# Side-chain replacements in a minibinder against an NADH:ubiquinone oxidoreductase 30kDa subunit domain

A phenylalanine on a surface loop marked the site on the target, an NADH:ubiquinone oxidoreductase 30kDa subunit domain-containing protein from Parabacteroides. Beside it lay a helical surface of mixed hydrophobic and acidic residues. The binder was a 75-residue miniprotein. All structures and binding effects described here were computed, and none was measured.

Target sequence: MNKEELTTLLTHRFEGKEIGESFGLPALTVDKEELLNTARLLKKDEALGFNQLVCETVTDRTGYFELVCHLRAVGKGHEMILKTQVGREATPLLPSLYELWQAAELFEDEIYDLFGIRFENHPNLRRLFLDEDFEGYPLRKDFVNTLDL

Starting binder: GGYVEIPVKDKKGNDVIVKVPKSEIRKNVKNRKEGARVFARMSKELMKMKHIFSLKEIIKILRVLQRAVIQILQQ

Predicted starting complex, target first:
């Protein structure tokens, strides 16, 4: 399905949701409480068929984190961006996407390691790159690197 | 083979391309649990290069390598 056809279908499937554009792809932004249900629909709808999580990342924005998921429908030729947001509280929490895409396991470990966001129902949430006793989350905008020696 | 190529800057400001053979990645990563252990080891090895690369550049290398691992596992 081409980009314009996909945008039209997303607008129809998700009335009242914002359909934008990110990285040249259609982008759907949902509240964090709707993330898992939305992701499930994107995967299981026959016309959408998003069977691959290409990448799951976070952008540190002013006052909140934005989760960005790059989804691909392998065999259908279309891609999109799924987004949600979580506040900068002491323990930011999002639902894990692991039950839908096993690739989420390592992406979400990386996000936890570097940004300090926890993922509910993740099978083994731990720091991926840094030691467990490393102080802080180095990709947060307010991180002060006093140990870059 | 092929390579995963990571463009980074060293601490002197020079552009450097870090190249990792894809065959080496496949050799060391057979499942997601082994992948996580390999990443812990790679992080420790790359942190020894902190005299060449800043912490953020080392993390950039590790993130690109992790994405390559996930792509191999998703075949």
């Amino acid at each position: 399905m081409n980009k314009e056809e996909l945008t039209t279908l997303l607008t129809h499937r998700f009335e009242g949701k914002e359909i934008g554009e990110s990285f040249g792809l259609p982008a759907l932004t949902v509240d964090k409480e709707e993330l898992l249900n939305t992701a499930r629909l994107l995967k299981k709808d026959e016309a959408l068929g998003f069977n691959q999580l290409v990448c799951e990342t976070v952008t540190d924005r002013t006052g909140y984190f934005e989760l960005v998921c790059h989804l691909r429908a392998v065999g259908k030729g279309h891609e999109m961006i799924l987004k949600t947001q979580v506040g900068r509280e002491a323990t930011p929490l999002l639902p894990s996407l692991y039950e839908l895409w096993q690739a989420a396991e390592l992406f979400e470990d990386e996000i936890y390691d570097l940004f300090g966001i926890r993922f509910e129902n993740h099978p083994n949430l731990r720091r991926l790159f840094l030691d467990e006793d490393f102080e802080g989350y180095p990709l947060r905008k307010d991180f002060v690197n006093t140990l870059d020696l | 083979g092929g390579y995963v190529e990571i463009p980074v800057k060293d601490k002197k400001g020079n552009d450097v391309i870090v190249k990792v053979p894809k065959s080496e990645i496949r050799k060391n990563v057979k499942n997601r649990k082994e992948g996580a252990r390999v990443f812990a080891r790679m992080s420790k090895e790359l942190m020894k290069m902190k005299h060449i690369f800043s912490l953020k550049e080392i993390i950039k290398i590790l993130r690109v390598l992790q994405r390559a691992v996930i792509q191999i596992l998703q075949q």

The binder's second helix lay against that phenylalanine, target F129, while its third helix ran across target L106, F107, E110 and L114. Each round applied one or more replacements to the template, meaning the best design so far, and was compared with it.

## The helical surface and the adjoining loop

Round 1 made R32E in binder helix 2, where the arginine had rested against target Q102 and E105. The predicted effect was neutral, and the template stayed. The glutamate kept the Q102 contact, and its closeness to the like-charged E105 apparently cost little.

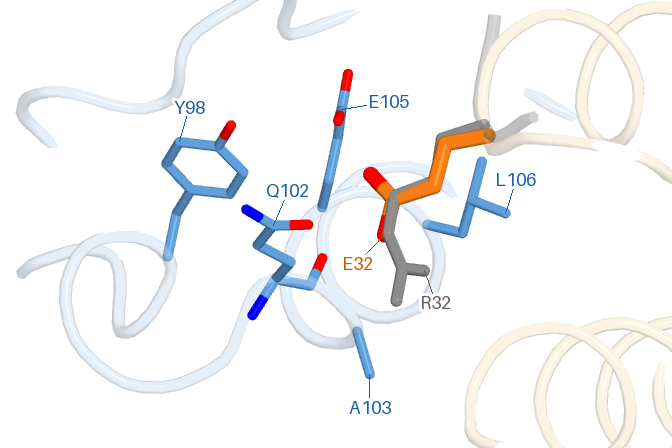
R32E near target Q102 and E105, with the old side chain in gray, the new one in orange and target residues in blue. The close-ups each come from a single predicted structure, whose polar contacts are dashed; the description keeps to bonds found in a majority of the models.

Round 2 made Q66L in helix 3. The glutamine had hydrogen-bonded to target E110 and the L106 backbone and touched L128. The variant came out far ahead in the prediction and became the template. Leucine nestled among target L106, E110, L128 and F129, a largely hydrophobic pocket that probably suited a nonpolar side chain better than an amide.

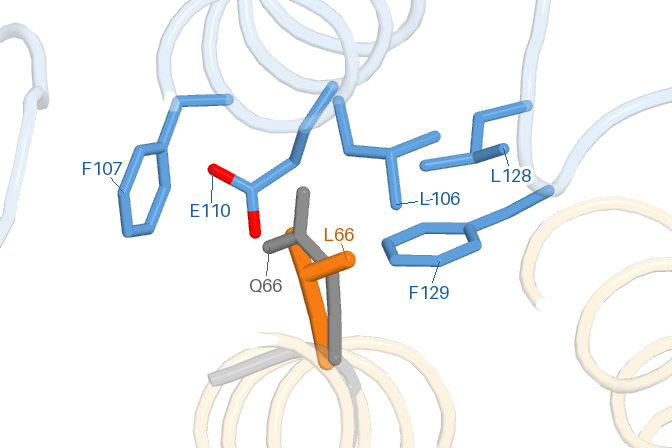
Q66L among target L106, F107, E110, L128 and F129.

Round 3 combined R32Q + A36I + L62R. Binder R32 had touched target Q102, A36 had grazed L106, R126 and L128, and L62 had leaned on F129. The result was a far poorer predicted binder and was dropped. Q32 hydrogen-bonded to target Q102 and E105, I36 met L106, and R62 bonded to the L128 and F129 backbone, while binder S43 lost its bond to F129. Crowding or a partly buried charge may have outweighed the new bonds, but no single replacement could be blamed.

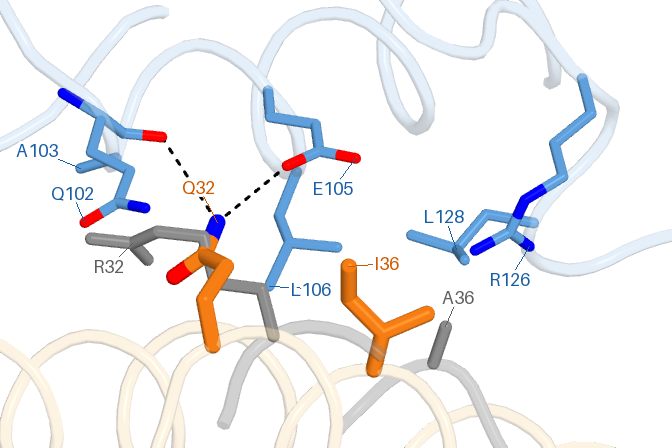
R32Q + A36I near target Q102, E105, L106 and L128.

In round 4, R63Y replaced a helix 3 arginine that had formed a salt bridge with target E110, hydrogen-bonded to T57 and lain along L114 and L139. The predicted effect was strongly negative, so arginine stayed. Tyrosine still reached T57 and E110 but lost the salt bridge and the leucine contacts, suggesting that a rigid ring could not follow the arginine's path.

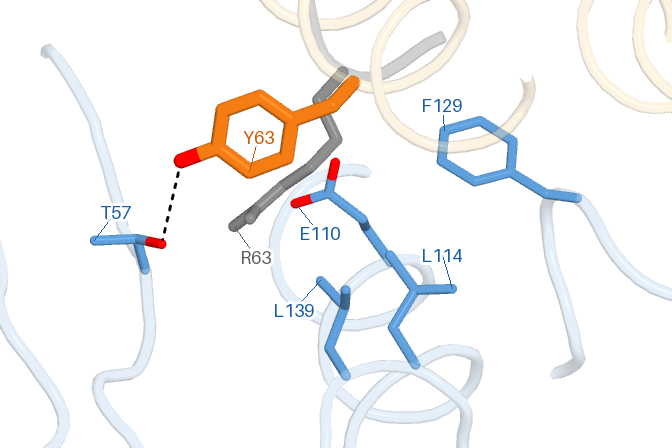
R63Y beside target T57, E110, L114 and L139.

Round 5 tested F39L in helix 2, where the phenylalanine had touched target L128 and F129. It gave a better predicted binder and was carried forward. Leucine kept the F129 contact, binder R32 gained a salt bridge with target E105, and binder L66 lost touch with F129. The smaller side chain may have let the helix settle more comfortably, although the contacts offered no clear explanation.

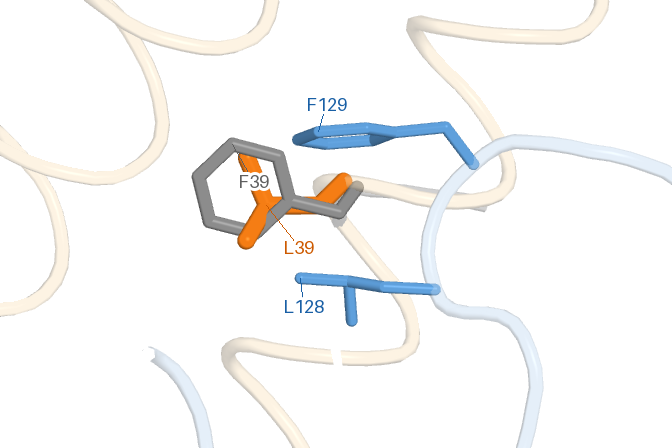
F39L next to target L128 and F129.

## The strand edge and the binder's outer surface

Round 6 introduced R67Q in helix 3, at an arginine that had touched target F107 and paired with E110. The prediction was essentially level, and the template stood. Glutamine kept F107 and hydrogen-bonded to the target V54 backbone, perhaps offsetting the lost salt bridge.

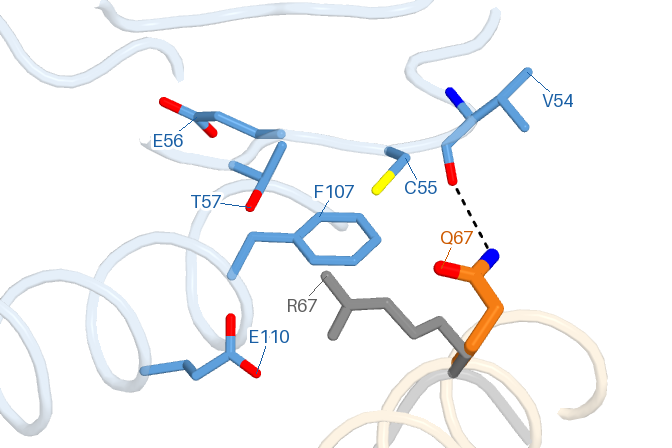
R67Q near target V54, C55, F107 and E110.

Round 7 placed G2D in a binder loop with no lasting target contact. Predicted binding hardly moved, and glycine stayed. The aspartate likewise found no partner on the target.

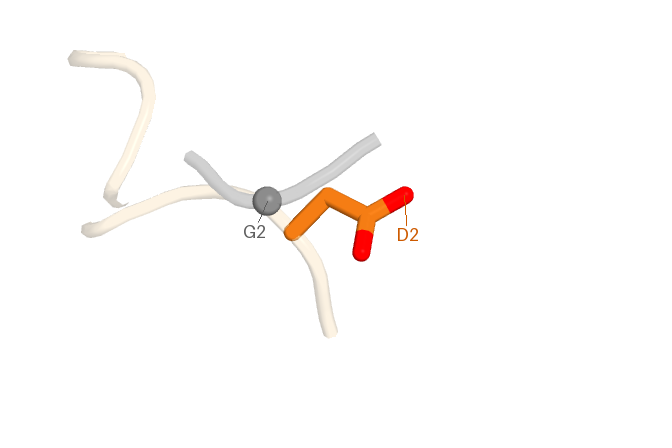
G2D, with no target residue close enough to draw.

E45F, in round 8, changed a helix 2 glutamate that had not engaged the target. It came out even in the prediction and was not kept. The ring stayed clear of the interface, and a new salt bridge from binder K11 to target D148 brought no evident benefit.

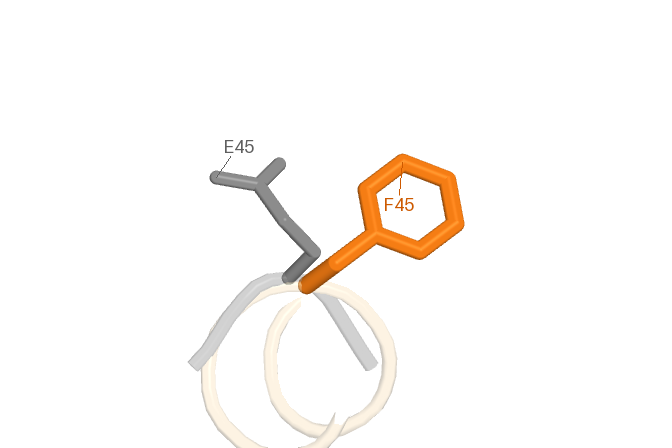
E45F, with no target residue within drawing range.

## The F129 loop and the central patch

Round 9 made S43A in helix 2, where serine had touched target F129 and hydrogen-bonded to its backbone. The predicted effect was neutral, and serine remained. Alanine kept the contact without the bond, and binder R63 lost its bond to target T57, so neither bond seemed essential.

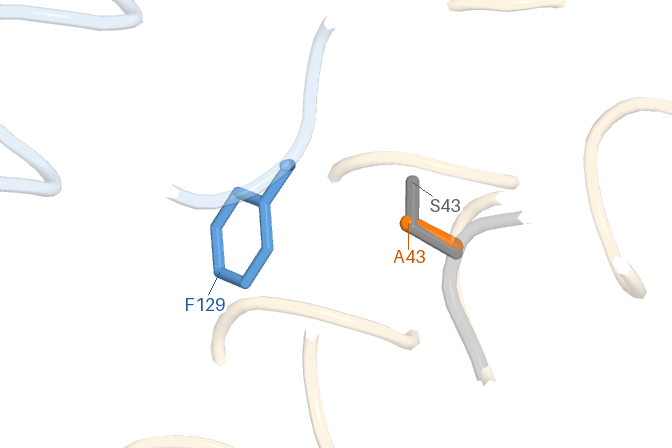
S43A beside target F129.

Round 10 tried R63Q at the arginine that had engaged target T57, E110, L114 and L139. This was an equally good predicted binder, leaving the template unchanged. Glutamine hydrogen-bonded to E110 and still touched L114. The salt bridge thus appeared dispensable, and the tyrosine's penalty more likely reflected its shape or the lost L114 contact.

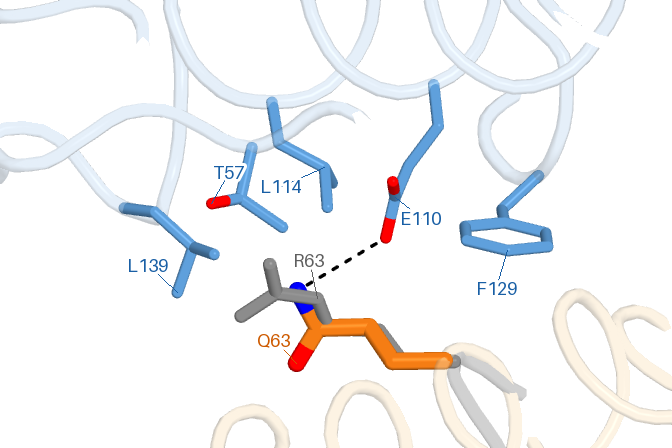
R63Q beside target T57, E110, L114 and L139.

In round 11, A40F enlarged a helix 2 alanine that had only brushed target L128. The variant finished level in the prediction and was set aside. The ring met target F129, binder R32 reached target L106, and binder K44 paired with target D131, yet these contacts gave no apparent advantage.

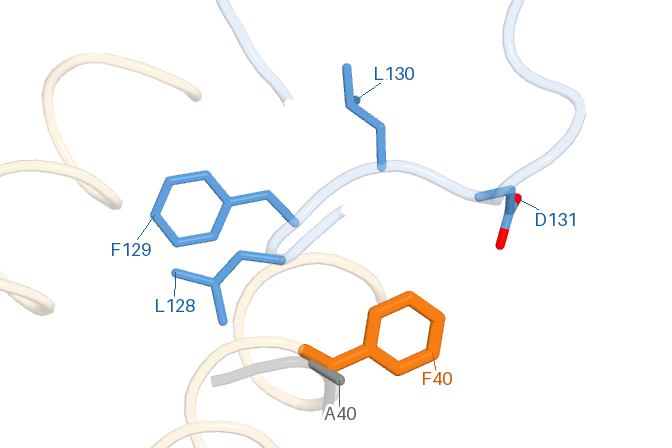
A40F along target L128, F129, L130 and D131.

Round 12 made I70L in helix 3, where isoleucine had sat against target L106 and F107. Predicted binding was about the same, and isoleucine stayed. Leucine, similar in size and hydrophobicity, kept the same partners, and binder K11 again paired with target D148.

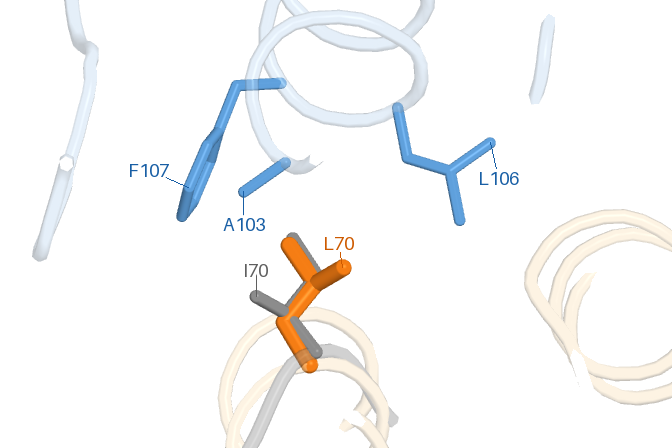
I70L near target A103, L106 and F107.

Round 13 applied L62D to the helix 3 leucine resting on target F129. The predicted effect was negligible, and the template was retained. Aspartate still touched F129. Binder S43 and R63 lost their hydrogen bonds to target F129 and T57, while binder K11 and R67 gained contacts with target D148 and C55, respectively. The position may have been exposed enough to tolerate a short charged side chain.

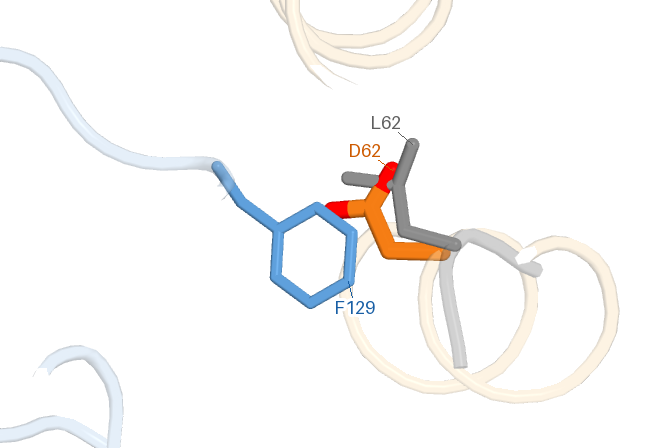
L62D beside target F129.

## The target's C-terminal loop

Round 14 made L55H in helix 3. The leucine had lain against target F143 and N145, with its backbone hydrogen-bonded to D148. The variant fell far behind in the prediction and was discarded. Histidine lost those contacts and instead touched the target's terminal L149, as did binder K50. The more polar ring probably could not hold this loop as leucine had.

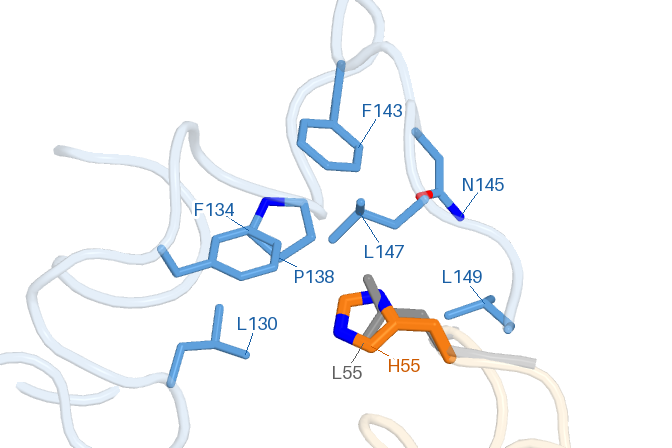
L55H among target F134, F143, N145, L147 and L149.

## Around target F129 and F107

In round 15, S43Y replaced the serine bonded to the target F129 backbone. The predicted effect was negative, and serine stayed. Tyrosine touched target F129 and L130 without that bond, and binder R32 reached target L106. Because alanine had shed the bond harmlessly, bulk was the likelier cause.

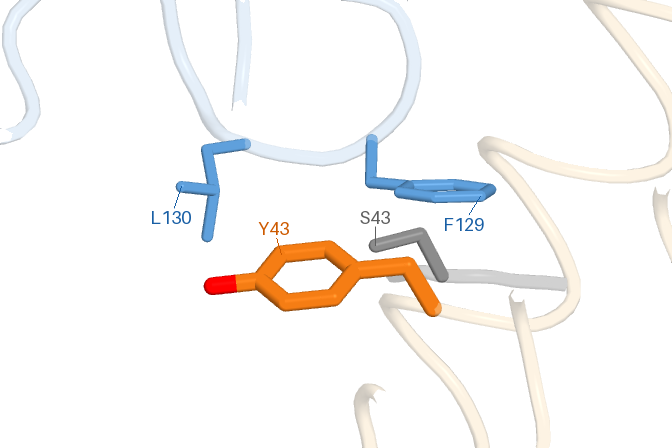
S43Y next to target F129 and L130.

Round 16 tested I70F at the isoleucine contacting target L106 and F107. It produced a poorer predicted binder and was not adopted. The ring kept F107 but exchanged L106 for target A103, and was probably too large for a space that had accepted leucine.

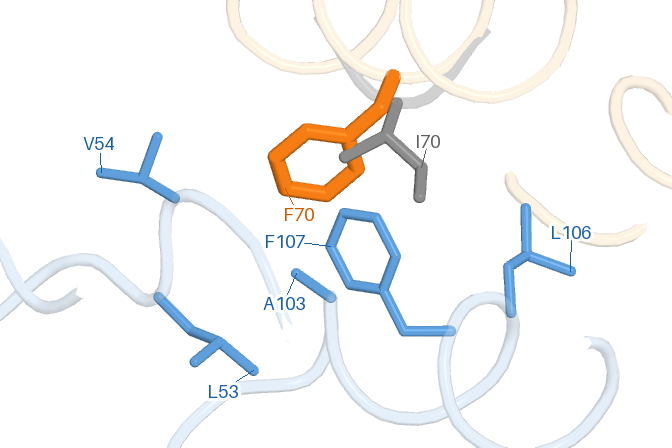
I70F near target A103, L106 and F107.

Round 17 combined V38W + A40K + I70V. In helix 2, V38 had made no lasting target contact and A40 had skimmed target L128, while I70 had touched L106 and F107. The combination came out ahead in the prediction and became the template. K40 lay along target F129 and hydrogen-bonded to the R127 and L130 backbone, W38 stayed off the target, and V70 kept only F107. Binder R32 gained target L106, and R63 lost its bond to target T57. Lysine's reach to the loop backbone was a plausible source of the gain, although no variant isolated it.

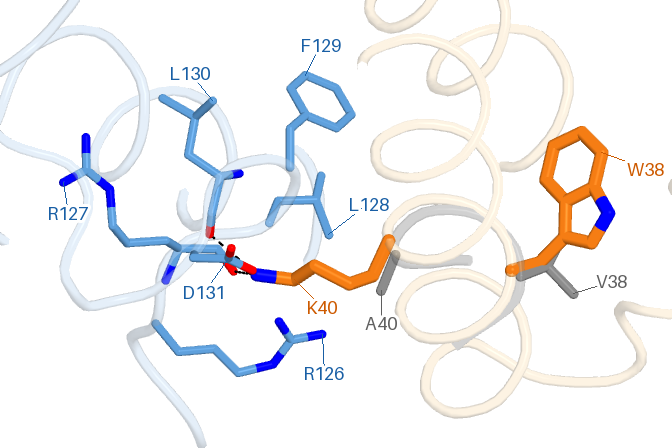
V38W + A40K with the target loop from R126 to D131.

Round 18 made E24A + V64A + V70I. Binder E24 in helix 1 and V64 in helix 3 had lacked steady partners on the target, whereas V70 had touched F107. The predicted effect was neutral, so the template stood. Neither alanine engaged the target, and isoleucine regained L106, suggesting that valine had not driven the preceding gain.

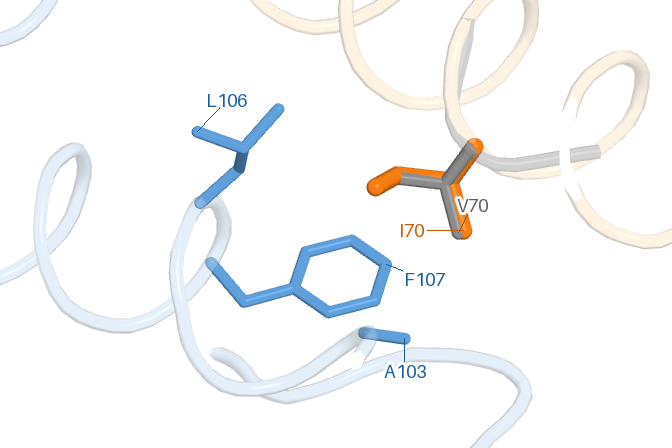
V70I near target A103, L106 and F107.

Round 19 made K40I + S43F + K44I in helix 2. K40 and S43 had touched target F129 and bonded to the backbone of its loop, and K44 had grazed D131. The variant came out far behind in the prediction and was rejected. The backbone bonds vanished, I40 scarcely reached target L128, F43 met F129 and L130, and I44 found no partner. Binder L39 lost target L128 and F129, and L55 lost F143, although R63 regained its bond to target T57. Losing K40 while adding bulk at position 43 may have displaced the helix, but the contributions could not be separated.

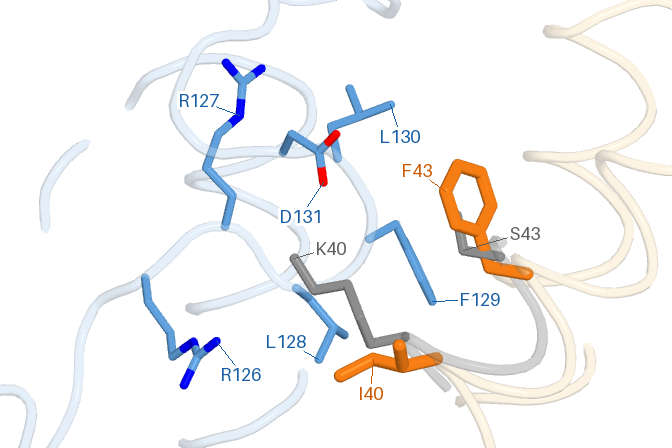
K40I + S43F along target R127, L128, F129 and L130.

## The whole interface

The best design was the template from round 17, carrying V38W + F39L + A40K + Q66L + I70V. It was a far better predicted binder than the start, and its interface was modelled with confidence.

Final binder: GGYVEIPVKDKKGNDVIVKVPKSEIRKNVKNRKEGARWLKRMSKELMKMKHIFSLKEIIKILRVLLRAVVQILQQ

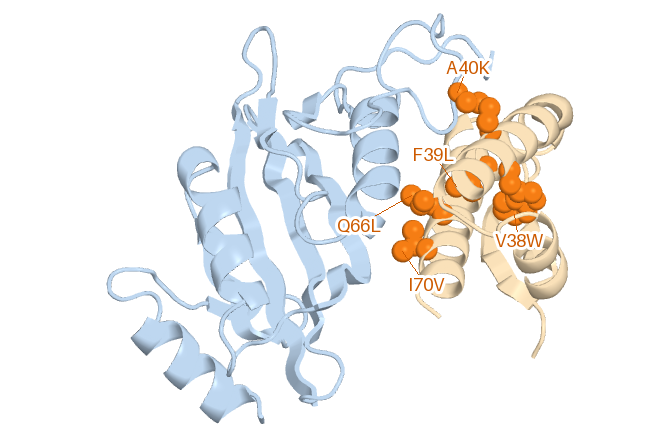
The final complex, with the target in pale blue, the binder in pale orange and side chains that differ from the start as orange spheres.

The predictions most clearly favored leucine at binder position 66, in the pocket lined by target L106, L128 and F129, and at position 55, against the C-terminal loop. Along the F129 loop they favored leucine over phenylalanine at binder position 39, a small residue at 43 and, less certainly, lysine at 40. Position 63 suited a flexible polar side chain that reached target E110 and L114, and position 70 suited valine, isoleucine or leucine. Binder I59 and Q74 also sat in the interface but were never varied, while positions 32, 62 and 67 tolerated the single replacements tried. The predictions argued against histidine at 55 and against aromatic rings at 43, 63 and 70.